The target is beta-lactamase.

Target sequence: MRWLLPLLFWSLSLLANDDATLAKLFDDFGVKGTMVIESLDGKESFVYNEARAKMPLLPASTFKIPNTLIALEEGVVNEKSLIVWDKVKRSIPAWNQDQTLESAFKTSCVWCYQKFARHIGLEKYDSYLKKLHYGNEKTGNDVERFWLDGKLRISAYEQSAFLKKLYTNDLPFAQKHLDFLKKIMIDEQGANYTVRAKTGWAVPKDAEHHGWYVGYVESSKGVYFFATNLLTPSSDELPLRKSITLDALRYKKLLE

Starting binder: DELERQYDRFIILAKILRKRMRKLRKALKKGDDSDKAERLYERVKKRYKFLKRKYKKAKKQLKNNPRGRRVLRGMKKALKSTKELLKEYKKR

The two are predicted to dock like this:
């Protein structure tokens, strides 16, 4: 029986499947996690740690990408809405004030989107998640927390696939809502490139903490979708989500 | 260029270490020996060991580069300060 060879083959396969540039970056930053970078035409894929890239994980604030579209489509909020602060002081100073939809997205304002979620309701969320094919499509029973510590799960590969649907407008939302979301997702720009992205940080009580940076880049070399997930046991490591991703895009010549 | 990328990465990682060092130094001044302080010590120690390894690699790569000398000086200073703090905490 040659089944002892599968363990050695698995180790070699893992090494052979990792993009060398991405592997070096993870070592250089001293972080653990996964990264997926995929071209629009599906002909290029750069992956580090494919096992984790397939792992279903809490989306945390990366769910604000589809949730903004759902909130706009349901009319719970519009581009000009004032989101009035409930006067509850929270640990993130930027959250302790009135918001617009744009500022709520940019500051990752959880209470803002919880307010939207209460008005949207679980039935509509279940319907949208199925239409969108978003991750495991499960909300469970908590309308305010299903993306934070509830049942919703999405892998790095699935993040990339969803972002491709967003880019190609292959989602059941009015074009004006898609355009608005894409506008507020702009995170980095140069002369010949634009990076659109969202961060996330999952802090479940009973599981490992992890951080997301997911989005896409439009460059002279084409459009590429990315999803980075880092193990992030403390908040001081959160800046590394974006830093490692931008370095990966630079090494792949996607910020030109 | 690649040198600028390596420097920028080290600067980011050094900023994380410096924030942790400030918290640990504050805990040491107060005589804080809680589990929280011990976890902070371990995080500082882990990041120090990582950056020390990266410094050794950078030293080999940059020894003949005039711009690298400044980078190496900054790295060395941060590591020395961290080493002394870790020793002081361990002796408490």

Every structure and every effect on binding described here comes from computation, not from experiment.

## Step 1: R9V, I12M, L13I and F50Q

Together, R9V, I12M, L13I and F50Q appear inconsequential for predicted binding. On binder helix 1, R9 forms salt bridges with target D28 and D247 and a hydrogen bond with Y251, whereas valine only rests against D28 and F29. Binder I13 and, on helix 2, Q50 merely graze the target, while M12 sits more firmly on target S243 and binder E2 pairs with target K24. Gains may offset losses, but the four effects cannot be separated. The starting design remains the current lead.

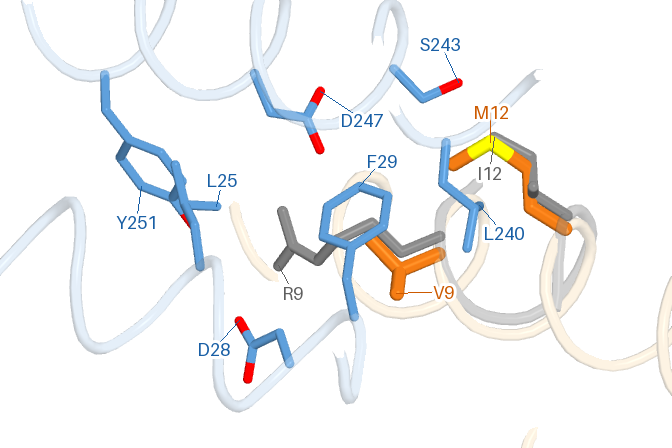
R9V and I12M near target D28, F29, S243 and D247, with old side chains in gray, new ones in orange and target residues in blue. Only one of the repeated predictions is pictured each time, with dashes for its possible hydrogen bonds; the description keeps to bonds found in a majority of the models.

## Step 2: F50H

Variant F50H yields a predicted gain in affinity. The phenylalanine on binder helix 2 lies against target F29 and G30. Histidine keeps that packing and adds hydrogen bonds to the target backbone at D27, D28 and G30. A ring with polar nitrogens probably suits this exposed backbone better than a plain hydrocarbon ring. This variant becomes the current lead.

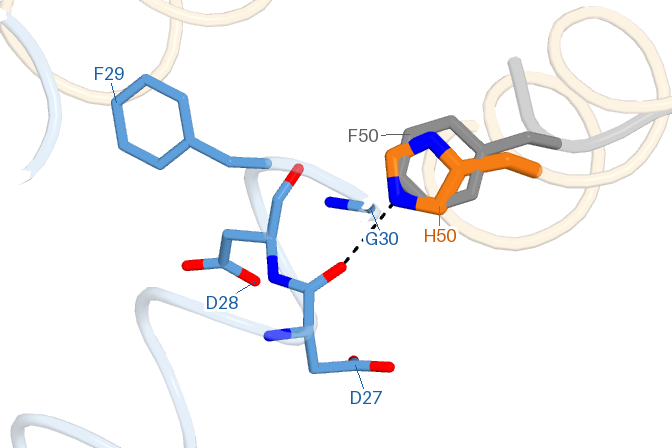
F50H beside target D27, D28, F29 and G30.

## Step 3: R47Y

In the R47Y variant, modelled recognition of the target is far poorer than in the current lead. From binder helix 2, arginine hydrogen-bonds to the backbone of target F29 and forms a salt bridge with target E237. Tyrosine makes no lasting contact, likely because a rigid, neutral ring cannot link these two sites. R47 stays.

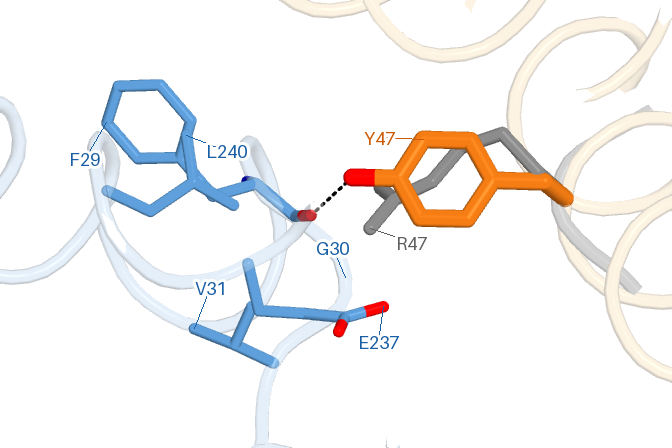
R47Y with target F29, G30, V31, E237 and L240.

## Step 4: K19N

Introduced into the binder, K19N improves the predicted affinity. Neither lysine nor asparagine at this helix 1 position touches the target consistently, so the contacts do not explain the gain. The change joins F50H in the current lead.

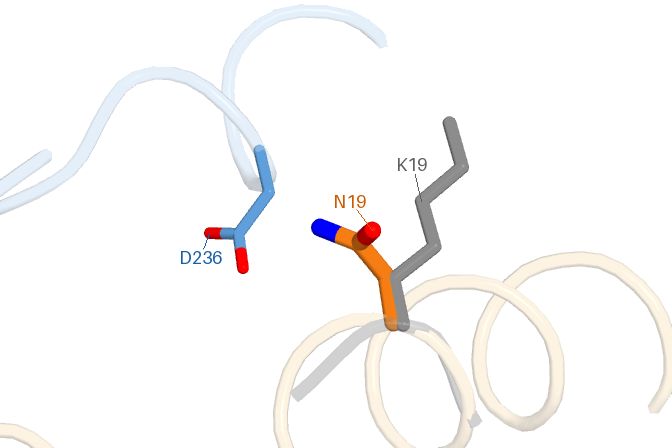
K19N with target D236.

## Step 5: R53K

R53K appears detrimental to computed binding. The arginine on binder helix 2 forms a salt bridge with target D27, which lysine fails to keep despite having the same charge. Its shorter reach may be the reason. Elsewhere, binder R47 gains a hydrogen bond to the backbone of target G30, and binder L13 loses contact with target L240. The change is dropped.

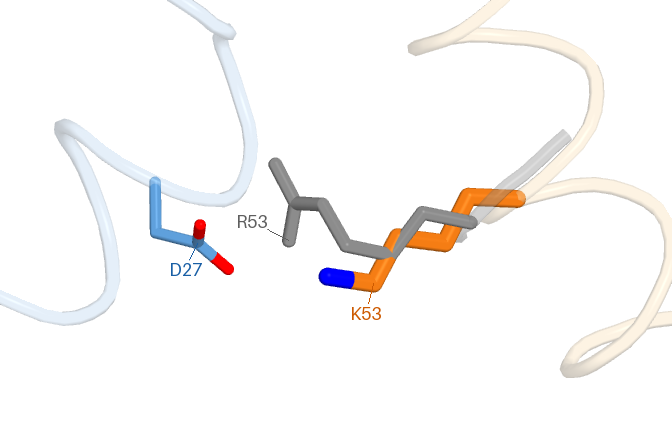
R53K with target D27.

## Step 6: R9K

Variant R9K shows a predicted loss of affinity. Binder R9 bridges two target carboxylates, D28 and D247, and hydrogen-bonds to target Y251. Lysine keeps the D28 bridge and the packing against F29, but loses the other two partners and sits near the positive charge of target K24. Binder L13 also parts from target L240. Arginine's broad guanidinium group seems better able to serve several partners at once, and R9 is retained.

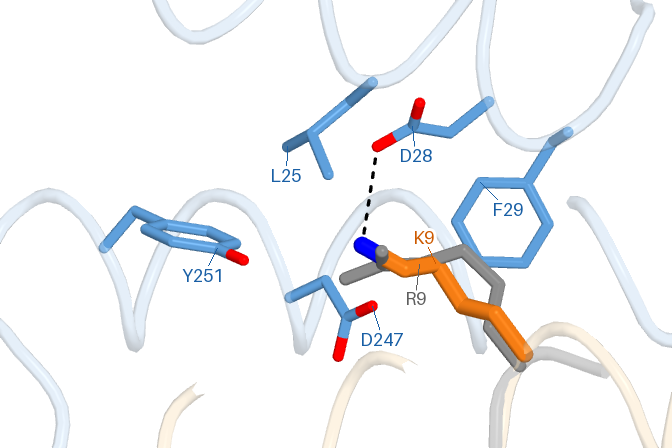
R9K among target L25, D28, F29, D247 and Y251.

## Step 7: R20Q

In the R20Q variant, predicted recognition is about equal to that of the current lead. On binder helix 1, glutamine preserves the hydrogen bond to target S234 and rests against D236, but gives up arginine's salt bridges to D236 and E237. Binder K23 now pairs with target D236, which may compensate. The current lead keeps R20.

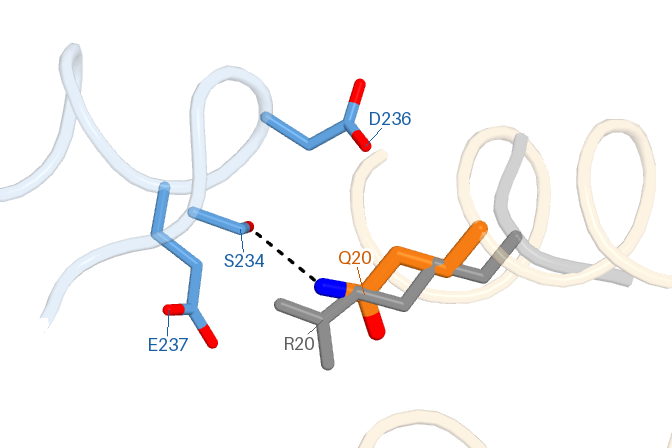
R20Q beside target S234, D236 and E237.

## Step 8: R43L

Placed in binder helix 2, R43L leaves the expected affinity essentially conserved. Arginine lies against target S234, while leucine leans on the neighbouring P233. Binder R39 gains a hydrogen bond to the backbone of that proline as binder R20 loses its bond to target S234. The exchange along this target loop looks roughly even, and the change is not kept.

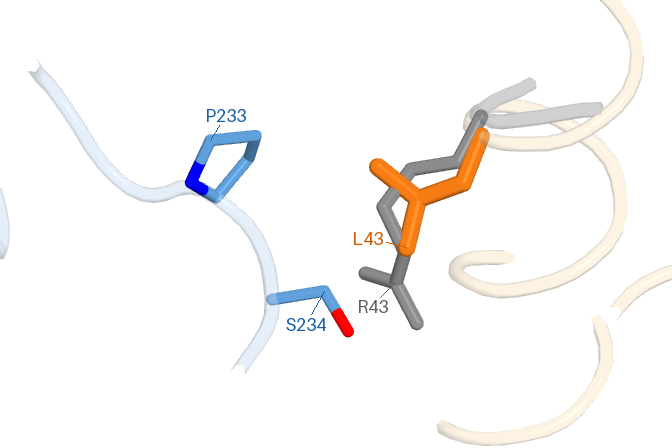
R43L beside target P233 and S234.

## Step 9: L13F

L13F appears to harm binding in the model. The leucine on binder helix 1 touches two hydrophobic target residues, F29 and L240. Phenylalanine touches only F29, and binder H50 loses its hydrogen bond to the backbone of target D27. The larger ring may fit this patch less well and disturb nearby contacts. L13 stays.

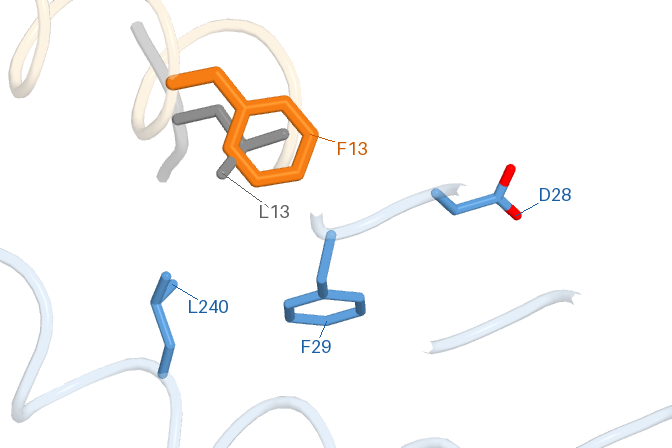
L13F with target D28, F29 and L240.

## Step 10: L13E

For variant L13E, the prediction is a large loss of affinity. The variant cannot be placed reliably on the target, so its contacts are unknown. A plausible cause is that the leucine against target F29 and L240 gives way to a carboxylate, which is costly to bury on a hydrophobic patch flanked by acidic residues. The change is discarded.

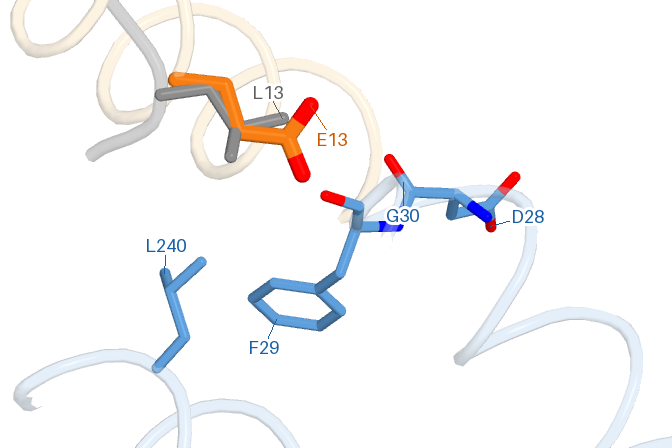
L13E laid onto the earlier design's pose, with target D28, F29, G30 and L240.

## Step 11: K54E

With K54E, computed recognition of the target roughly matches that of the current lead. The lysine on binder helix 2 forms salt bridges with target D27 and D28, and glutamate puts a like charge beside both. Binder R9 also loses its hydrogen bond to target Y251. However, binder K57 picks up a salt bridge to target D28, perhaps cushioning the charge reversal. The current lead keeps K54.

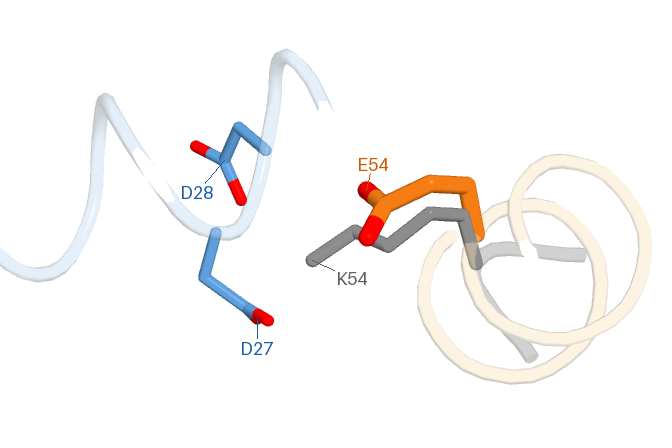
K54E beside target D27 and D28.

## Step 12: R5M, R20Q, M21T and K90E

Introduced together, R5M, R20Q, M21T and K90E give an improved predicted affinity. On binder helix 1, R5 sits against target R250, another positive charge. Methionine removes that pairing and lies across target D247, R250 and Y251. Binder Q20 again keeps the bond to target S234 while binder K23 pairs with target D236. Binder R9 loses its bond to target Y251.

Binder positions 21, on helix 1, and 90, on helix 3, make no stable target contact before or after. Since R20Q alone is about neutral, R5M is a plausible contributor, but no variant isolates it. All four changes enter the current lead.

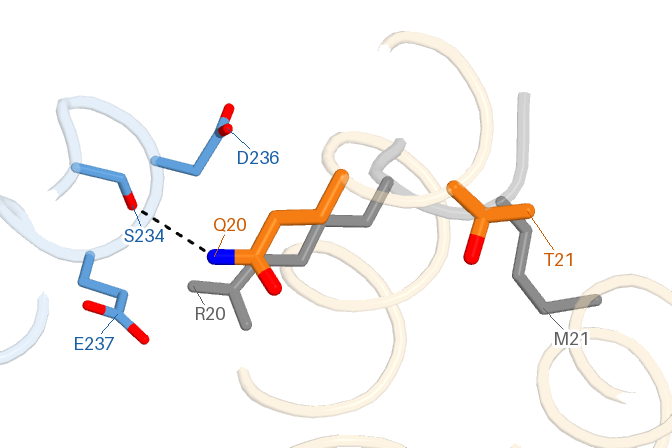
R20Q and M21T with target S234, D236 and E237.

## Step 13: L3A

L3A appears to matter little for predicted binding. Neither leucine nor alanine at this position on binder helix 1 holds a contact with the target, which is consistent with that result. The change is not carried forward.

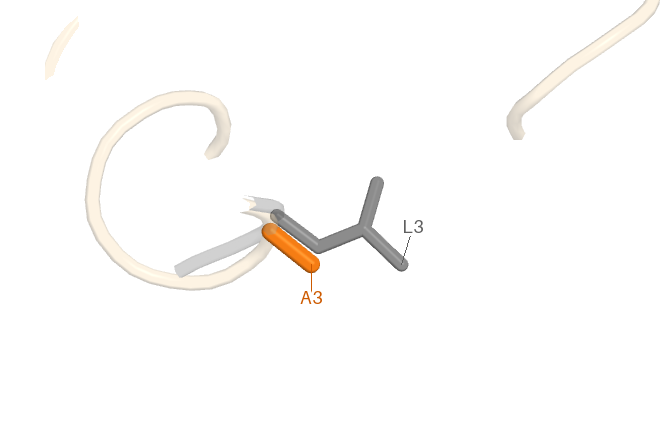
L3A, with no target residue close enough to be drawn.

## Step 14: R9H

Variant R9H brings a large predicted loss of affinity. Histidine still touches target F29 and hydrogen-bonds to target D247, but arginine's salt bridges to D28 and D247 are both gone. Binder R47 also loses its salt bridge to target E237. Histidine is probably too short and too weakly charged to span the two aspartates. Valine loses the same bridges in step 1 without a net penalty, though there three other changes may mask the cost. R9 stays.

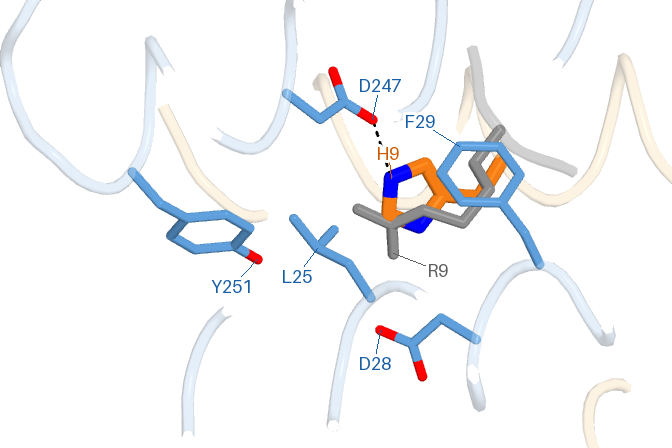
R9H among target L25, D28, F29, D247 and Y251.

## The resulting design

The best design is the lead from step 12. It carries R5M, K19N, R20Q, M21T, F50H and K90E, is predicted to bind far better than the start, and has a confidently modelled interface.

Final binder: DELEMQYDRFIILAKILRNQTRKLRKALKKGDDSDKAERLYERVKKRYKHLKRKYKKAKKQLKNNPRGRRVLRGMKKALKSTKELLKEYEKR

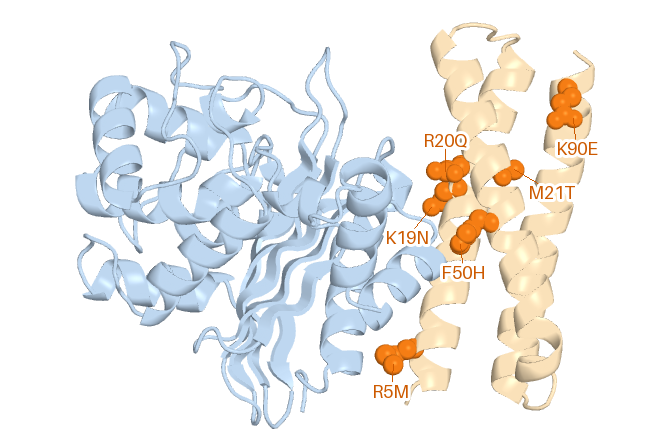
The final complex, with the target in pale blue, the binder in pale orange and the side chains that differ from the start as orange spheres.

## What this target wants from a binder

The predictions favor a binder that covers target F29 and L240 with aliphatic side chains and meets the surrounding acidic residues with positive charges. On binder helix 1, L13 rests on target F29, and I12 and I16 cover target L240. Arginine is preferred at binder position 9, for target D28 and D247, at 47, for target E237 and the backbone around F29, and at 53, although its bridge to target D27 is not among the final design's steady contacts. At binder position 50, the model favors histidine, which both packs and hydrogen-bonds to the target backbone.

Methionine at binder position 5, facing target R250, is supported only as part of a group, and asparagine at 19 is favored without an evident contact. Binder positions 20, 43 and 54 each tolerate the replacement tried, possibly because nearby basic residues step in. The predictions argue against lysine or histidine at 9, lysine at 53, tyrosine at 47, and a bulky ring or especially a negative charge at 13.